The surface covered by this binder is a stretch of β-sheet, with its neighbouring loops and helices, on a pseudouridine synthase from Bacillales. The starting minibinder, 69 residues long, laid a short strand along a target strand and set a helix on either side.

Target sequence: MVEADILPENLNLDIYYEDDDVAVVYKPKGMVVHPSPGHYTNTLVNGLMYQIKNLSGINGEIRPGIVHRIDMDTSGLLMVAKNDIAHRGLVEQLMDKSVKRKYIALVHGNIPHDYGTIDAPIGRNKNDRQSMAVVDDGKEAVTHFNVLEHFKDYTLVECQLETGRTHQIRVHMNILVTH

Starting binder: MSRRERLLDALVEAFEADFDRAEAAGKEDLLAAIVEMPDPFDAIFSPDEKRRFNARVREAVQRRIERLR

This is the structural model for those sequences.
């Protein structure tokens, strides 16, 4: 593992709520949450360190304030802890599922159901190791969905995740879509 | 405009931007747009505010799909 200093960067993040304990920050699409191999700058953490005076330290130096993450290609809101007490409180809510992971997605294709639950394990695609797929020996993955609207060639769906596997919504929605 | 209304606007704008980027890249991406709505959204917004948000998202999507024709 390469250790590097994590530097504040002025990324002009949108902070929609902030008090002494927590902040709610918008992560744009294309930004990773915290430093990882190949992404040591231009991460959400880099912007948080510039714009927020205090962040929790429990998750170490590369994840200050971070209690959960979302994929690089997903935009959305993150809760950020400004002290260790708030951090522990938010983590407890995530672990007992009192904080739900919910998404609004526009899926290319038709989903011929109004609602449902997809309980199908996810792992690397055996025919394309760069992608994820439903595989028998994969990790547990559960997605609840509700179709909000049918459009021509698209379906608007609300998803609530019990698990957070890589590309979970993409993989599970691919089971459902037609055309 | 209240802080909560600005947040709702930002979420709609994020969804629209995702869709516009997907449209520019072509139609082969299964997920044309996606936005995470964690529990702060559910905890601080009323059912009426959530209904207005959903309606605004539906209208924004419909408008863009009609442009694809």
């Amino acid at each position: 593992m390469v250790e590097a200093d994590i530097l504040p960067e002025n990324l002009n993040l949108d902070i929609y709520y902030e008090d002494d304990d927590v902040a709610v920050v918008y992560k744009p699409k294309g930004m990773v949450v915290h430093p990882s191999p190949g992404h040591y700058t231009n991460t959400l953490v880099n912007g948080l360190m510039y714009q927020i005076k205090n962040l929790s330290g429990i998750n170490g130096e590369i994840r200050p304030g971070i209690v959960h993450r979302i994929d690089m290609d997903t935009s959305g809101l993150l809760m950020v802890a400004k002290n260790d007490i708030a951090h522990r409180g938010l983590v407890e809510q995530l672990m007992d599922k009192s904080v739900k992971r919910k998404y609004i997605a526009l899926v290319h294709g038709n989903i011929p159901h109004d609602y449902g639950t997809i309980d199908a394990p996810i792992g690397r695609n055996k025919n394309d190791r760069q992608s994820m797929a439903v595989v028998d020996d994969g990790k547990e993955a559960v997605t609840h969905f509700n179709v909000l609207e049918h459009f021509k060639d698209y379906t608007l769906v609300e998803c609530q995740l019990e698990t957070g596997r890589t590309h979970q919504i993409r993989v599970h929605m691919n089971i459902l879509v037609t055309h | 405009m209240s802080r909560r209304e600005r947040l709702l606007d930002a979420l709609v704008e994020a969804f629209e931007a995702d869709f516009d980027r997907a449209e520019a890249a072509g139609k082969e991406d299964l997920l044309a747009a996606i936005v995470e709505m964690p529990d702060p959204f559910d905890a601080i917004f009323s059912p009426d505010e959530k209904r207005r948000f959903n309606a605004r998202v539906r209208e924004a999507v419909q408008r863009r799909i009609e442009r694809l024709r």

All structures and outcomes here were computed, with each effect inferred by comparing predicted complexes, and nothing was measured. Every round mutated the binder, starting from the running best.

Round one combined Leu30 to Pro with Pro40 to Phe, and the predicted complex seemed far more tightly bound. In the loop before the binder's strand, Pro30 kept the backbone hydrogen bond to the target's His108 and the contact with Arg170, but gave up leucine's other contacts. In the loop after the strand, Phe40 reached the target's Leu78 as well as Met79. Proline may have stiffened one loop while the aromatic ring buried more surface at the other, though their contributions could not be separated. Both mutations were carried forward.

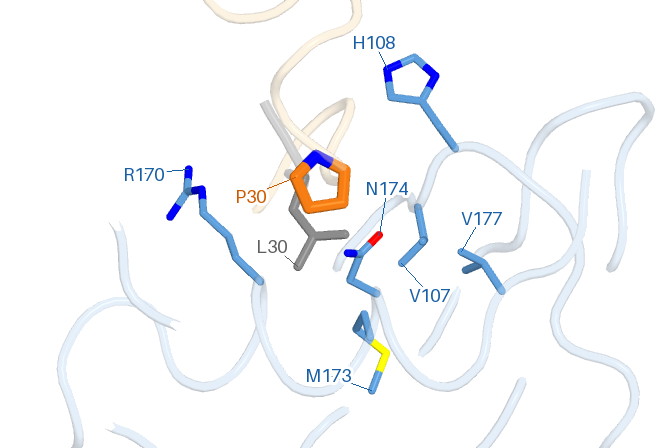
Leu30 to Pro near the target's His108, Arg170 and Met173, with the old side chain gray, the new one orange and target residues blue. In every panel, a dashed line is a polar contact in that particular model; the text follows the consensus of the predictions, so the two can differ.

With Arg21 to Met in round two, predicted binding weakened. This residue in the binder's first helix had only grazed the target's Tyr26, whereas methionine settled against it. The added contact did not explain the loss, and arginine stayed.

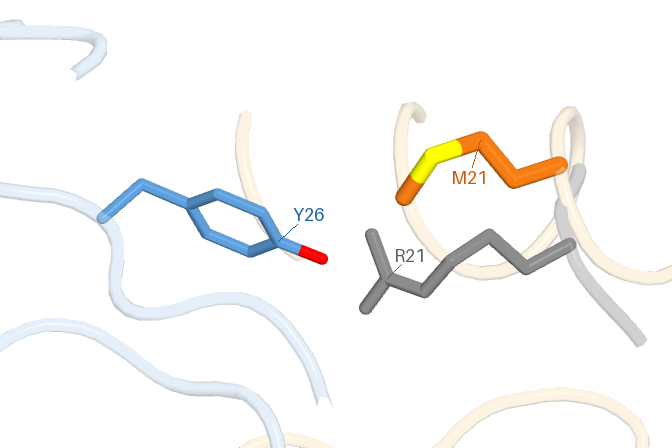
Arg21 to Met beside the target's Tyr26.

Round three paired Glu13 to Ala with Ile65 to Asn, and predicted binding moved downward. In the first helix, Ala13 lost glutamate's contact with the target's Tyr16. In the second, Ile65 had rested on the target's Phe151 and Tyr154, which the polar asparagine merely brushed. Either loss could have mattered.

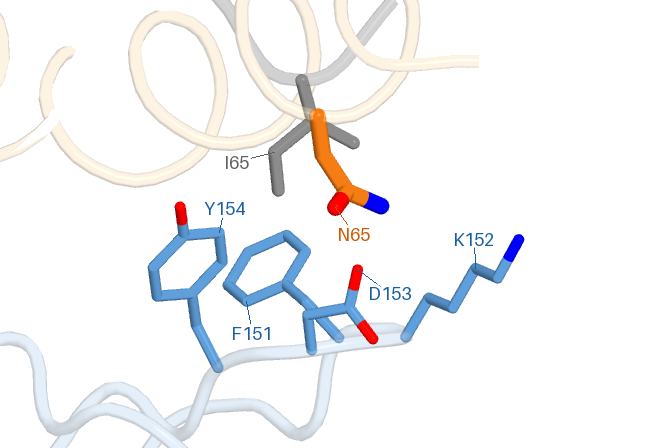
Ile65 to Asn near the target's Phe151 and Tyr154, with the old binder laid onto the new pose.

According to the prediction, round four's Met37 to Gln variant bound about as well as the running best. Just past the binder's strand, glutamine preserved the backbone hydrogen bond to the target's Lys102 and the contact with Ile104, losing Tyr103. The position seemed to depend more on its backbone than on its side chain. Methionine was retained.

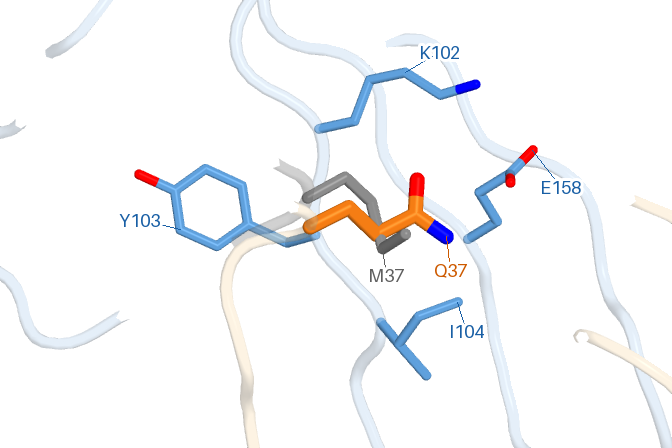
Met37 to Gln beside the target's Lys102, Tyr103 and Ile104.

When Val57 to Tyr and Gln62 to Met were modeled in round five, the complex was destabilized. Both sat in the second helix. Tyr57 added the target's Ile104 to valine's contact with Leu156, while Met62 met Phe151 as glutamine had. The bulky ring may have shifted the fit, since the binder's Ala32 and Ala43 lost contacts elsewhere, but neither mutation was tested alone.

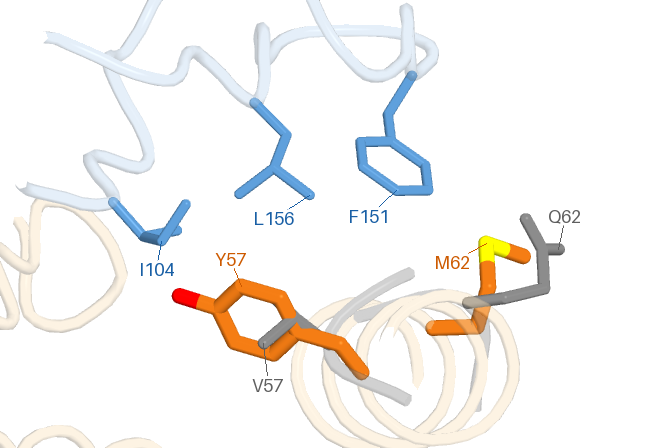
Val57 to Tyr and Gln62 to Met near the target's Ile104, Phe151 and Leu156.

According to the structural model, Leu7 to Met in round six left binding essentially unaffected. From the first helix, leucine had touched the target's Tyr17, Val24 and Met79, and methionine kept only Val24. This nonpolar patch apparently tolerated another greasy side chain, and leucine remained.

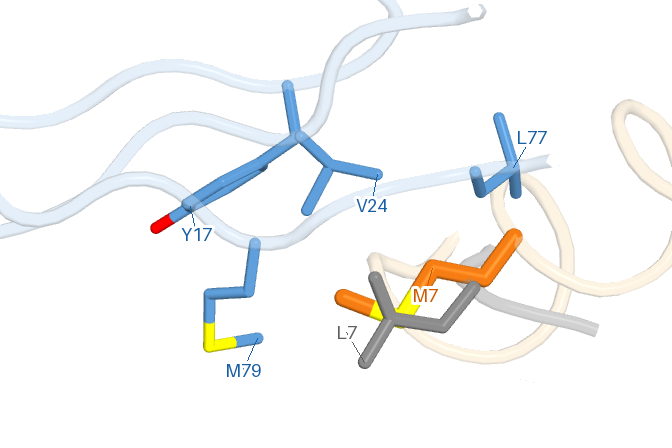
Leu7 to Met among the target's Tyr17, Val24 and Met79.

With Ala10 to Tyr and Ala32 to Val in round seven, the predicted complex seemed more loosely bound. Tyr10, in the first helix, reached beyond the target's Tyr16 to Asp14 and Tyr26. Val32, in the strand, retained alanine's backbone bond to the target's Leu106 and its contacts with Leu106, His108 and Tyr154. However, the binder's Pro30 and Leu31 lost contacts with a target helix, suggesting that extra bulk at one site or both had displaced the loop.

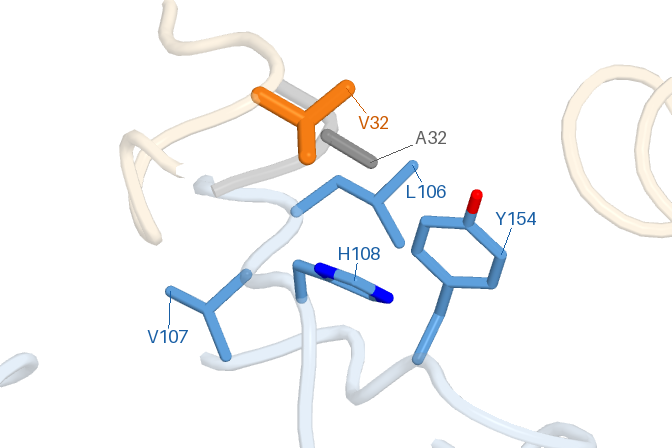
Ala32 to Val beside the target's Leu106, His108 and Tyr154.

With Pro30 to Ala and Ala32 to Ser in round eight, modeled binding weakened. Ala30 still bonded to the backbone of the target's His108, and traded Arg170 for Met173, Asn174 and Val177. Ser32 lost its contact with His108 and brought a hydroxyl next to the nonpolar Leu106. A looser loop or poorly satisfied hydroxyl could have been responsible.

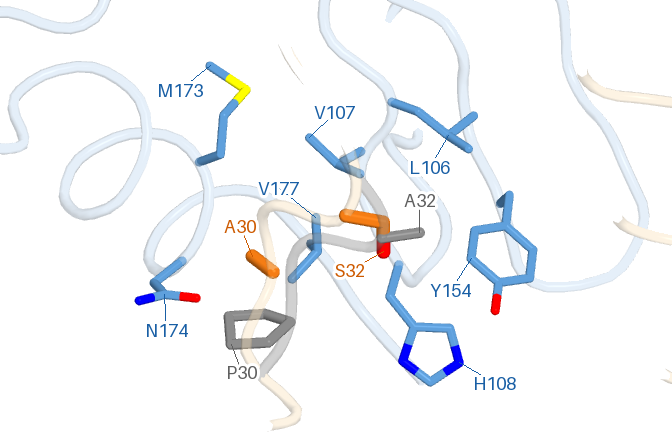
Pro30 to Ala and Ala32 to Ser near the target's Leu106, His108, Met173 and Asn174.

Round nine introduced Leu7 to Glu and Leu31 to Arg, and the direction of predicted binding was downward. Glu7 left the patch formed by the target's Tyr17, Val24 and Met79. Leu31 had nestled against the target's Ile169, Arg170 and Met173, whereas arginine made only glancing contact with Leu106 and the like-charged Arg170. Both mutations put charge where hydrocarbon had fitted, a plausible cost at either site.

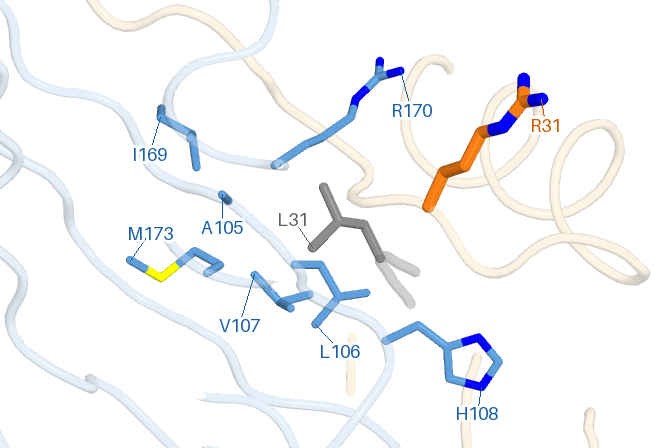
Leu31 to Arg near the target's Ile169, Arg170 and Met173.

Round ten's Ala32 to Gly variant was predicted to bind far worse than the running best. The backbone bond to the target's Leu106 survived, but the side-chain contacts with Leu106, His108 and Tyr154 vanished. This single mutation suggested that alanine's methyl group filled a small niche, and glycine's flexibility may also have loosened the strand.

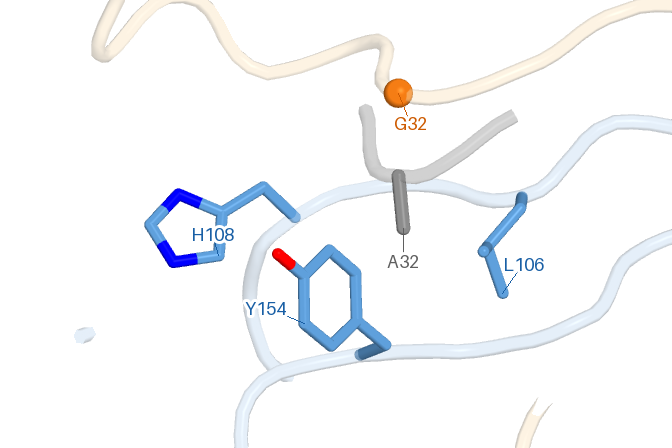
Ala32 to Gly beside the target's Leu106, His108 and Tyr154.

When Ile34 to Ala and Met37 to Leu were modeled in round eleven, the complex was about as stable as before. In the strand, Ala34 kept the target's Ala105 but lost Tyr103 and Ile169. Leu37 behaved like the earlier glutamine, holding the target's Lys102 and Ile104. Both side chains looked adaptable, unless opposing effects had cancelled, and neither mutation was kept.

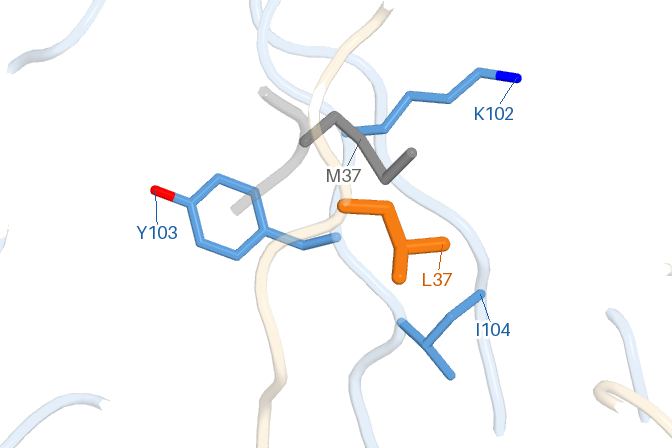
Met37 to Leu beside the target's Lys102, Tyr103 and Ile104.

In round twelve, the model indicated that Ile44 to Val left binding much the same. The shorter loop residue lost the target's Met79 and only skimmed Gln93, so that contact probably contributed little. Isoleucine stayed.

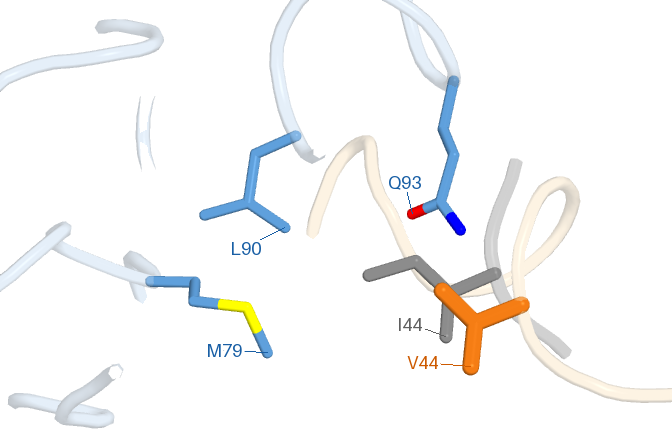
Ile44 to Val near the target's Met79 and Gln93.

With Ala32 to Pro and Phe53 to Leu in round thirteen, the predicted complex seemed much more loosely bound. Proline has no amide hydrogen to donate, and the backbone bond to the target's Leu106 disappeared, leaving only a contact with His108. In the second helix, Phe53 had scarcely reached the target's Ile104, and leucine made no lasting contact. Broken strand pairing was the likelier cause, although it was not isolated.

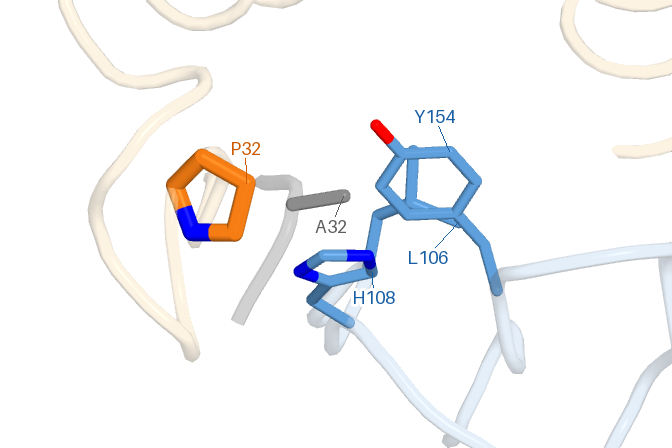
Ala32 to Pro beside the target's Leu106, His108 and Tyr154.

With Glu36 to Pro in round fourteen, predicted binding improved. At the end of the binder's strand, proline lost glutamate's hydrogen bond to the target's Tyr103 but still lay against that residue. Unlike position 32, this site had no backbone bond to the target to lose in the running best. Proline may have fixed a suitable conformation or spared the cost of partly burying a charge. The mutation was carried forward.

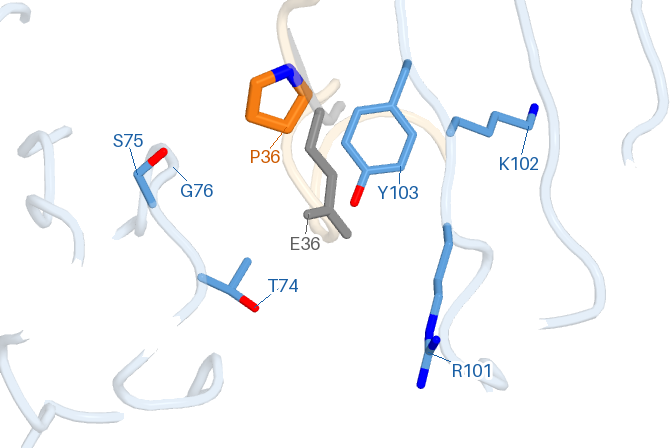
Glu36 to Pro near the target's Ser75, Lys102 and Tyr103.

Round fifteen combined Arg3 to Leu with Pro36 to Ile, and predicted binding moved sharply downward. At the start of the first helix, Leu3 touched the target's Tyr17 but forfeited arginine's salt bridges to Asp19 and Asp21. Ile36 added the target's Ile70 and Thr74 to Tyr103, while giving up proline's rigidity. Lost charge pairing, lost rigidity or both may have outweighed the new contacts.

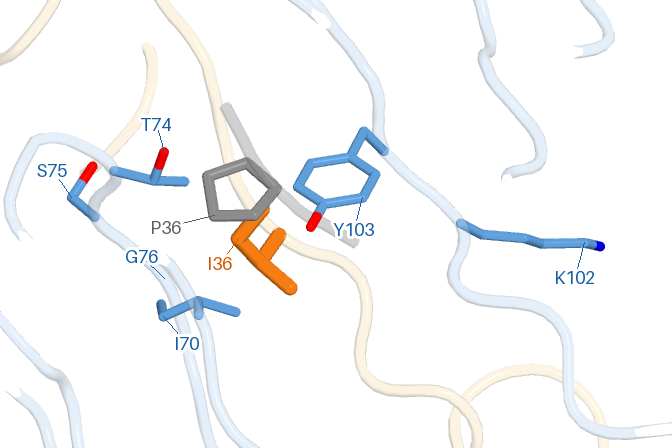
Pro36 to Ile near the target's Ile70, Thr74 and Tyr103.

According to the prediction, round sixteen's Arg58 to Ala variant bound better than the running best. Alanine still touched the target's Glu149, although arginine's salt bridge to it was gone, so the contacts did not account for the gain. Exposed salt bridges often contribute little, and alanine may have suited the second helix well. This mutation was also kept.

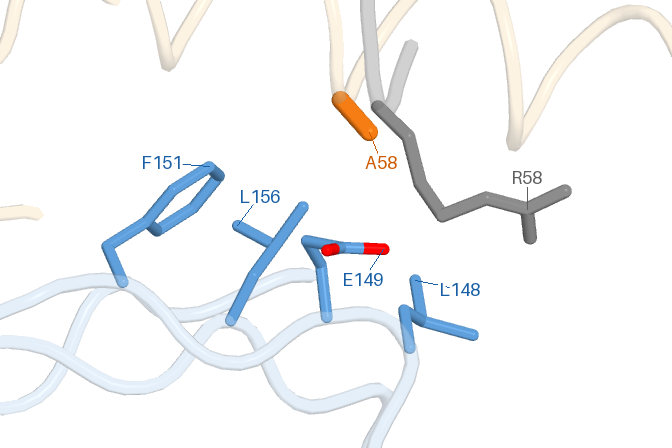
Arg58 to Ala beside the target's Glu149.

When Val61 to Ile was modeled in round seventeen, the complex was destabilized. From the second helix, valine had fitted among the target's Leu106, Phe151 and Leu156, and isoleucine lost Leu156. The space appeared too snug for an extra carbon.

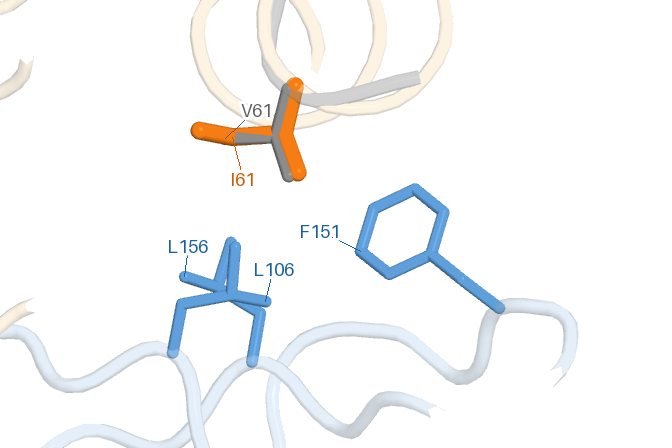
Val61 to Ile among the target's Leu106, Phe151 and Leu156.

According to the structural model, Ala10 to Phe in round eighteen greatly decreased binding. Alanine had touched the target's Tyr17, whereas the ring met Tyr16, Tyr26 and Leu77, and the binder's Arg3 exchanged its salt bridges to the target's Asp19 and Asp21 for one to Glu18. The large side chain probably pushed the first helix out of place, consistent with the earlier loss in the pair containing Tyr10.

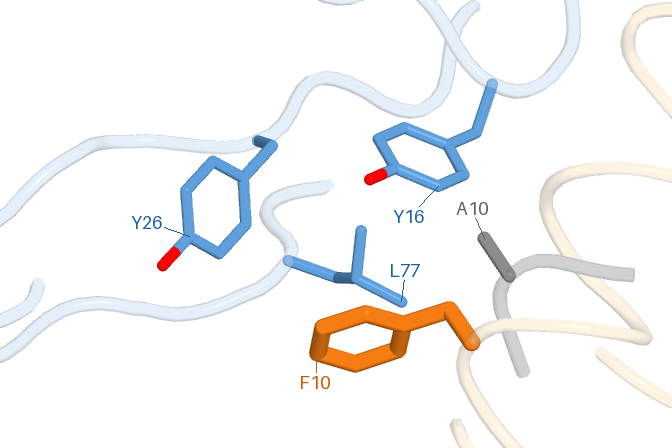
Ala10 to Phe near the target's Tyr16, Tyr26 and Leu77, with the old binder laid onto the new pose.

The best design overall came from round sixteen and carried Leu30 to Pro, Glu36 to Pro, Pro40 to Phe and Arg58 to Ala. It was predicted to bind far better than the start, with a confidently modeled interface.

Final binder: MSRRERLLDALVEAFEADFDRAEAAGKEDPLAAIVPMPDFFDAIFSPDEKRRFNARVAEAVQRRIERLR

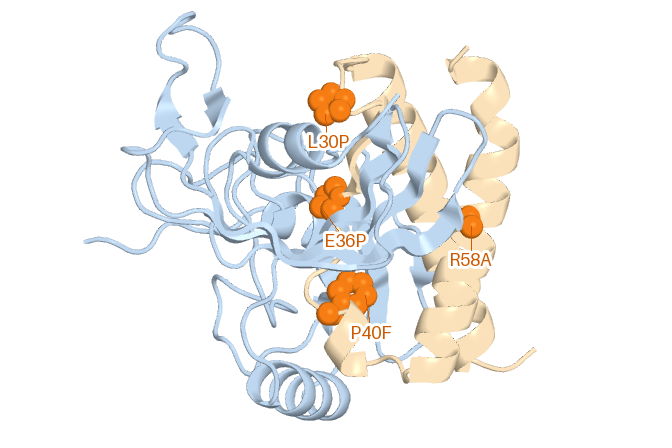
The final complex, with the target pale blue, the binder pale orange and side chains that differ from the start as orange spheres.

For this target, the predictions favored a binder strand whose backbone paired with Lys102, Ile104 and Leu106, continuing to His108. Within the binder, they favored alanine at 32, proline at 36 and, as a pair, proline at 30 with phenylalanine at 40. The helices did best with small, close-fitting residues: alanine at 10 and 58, and valine at 61 against the target's Leu106, Phe151 and Leu156. Evidence from paired mutations more tentatively supported nonpolar side chains at binder positions 7, 31 and 65, and arginine at 3 facing the target's Asp19 and Asp21. Positions 37 and 44, and perhaps 34, were forgiving. The predictions argued against glycine or proline at 32, aromatic rings at 10, extra bulk at 61 and charges on the nonpolar patches, and a side chain that touched more of the target often fared worse.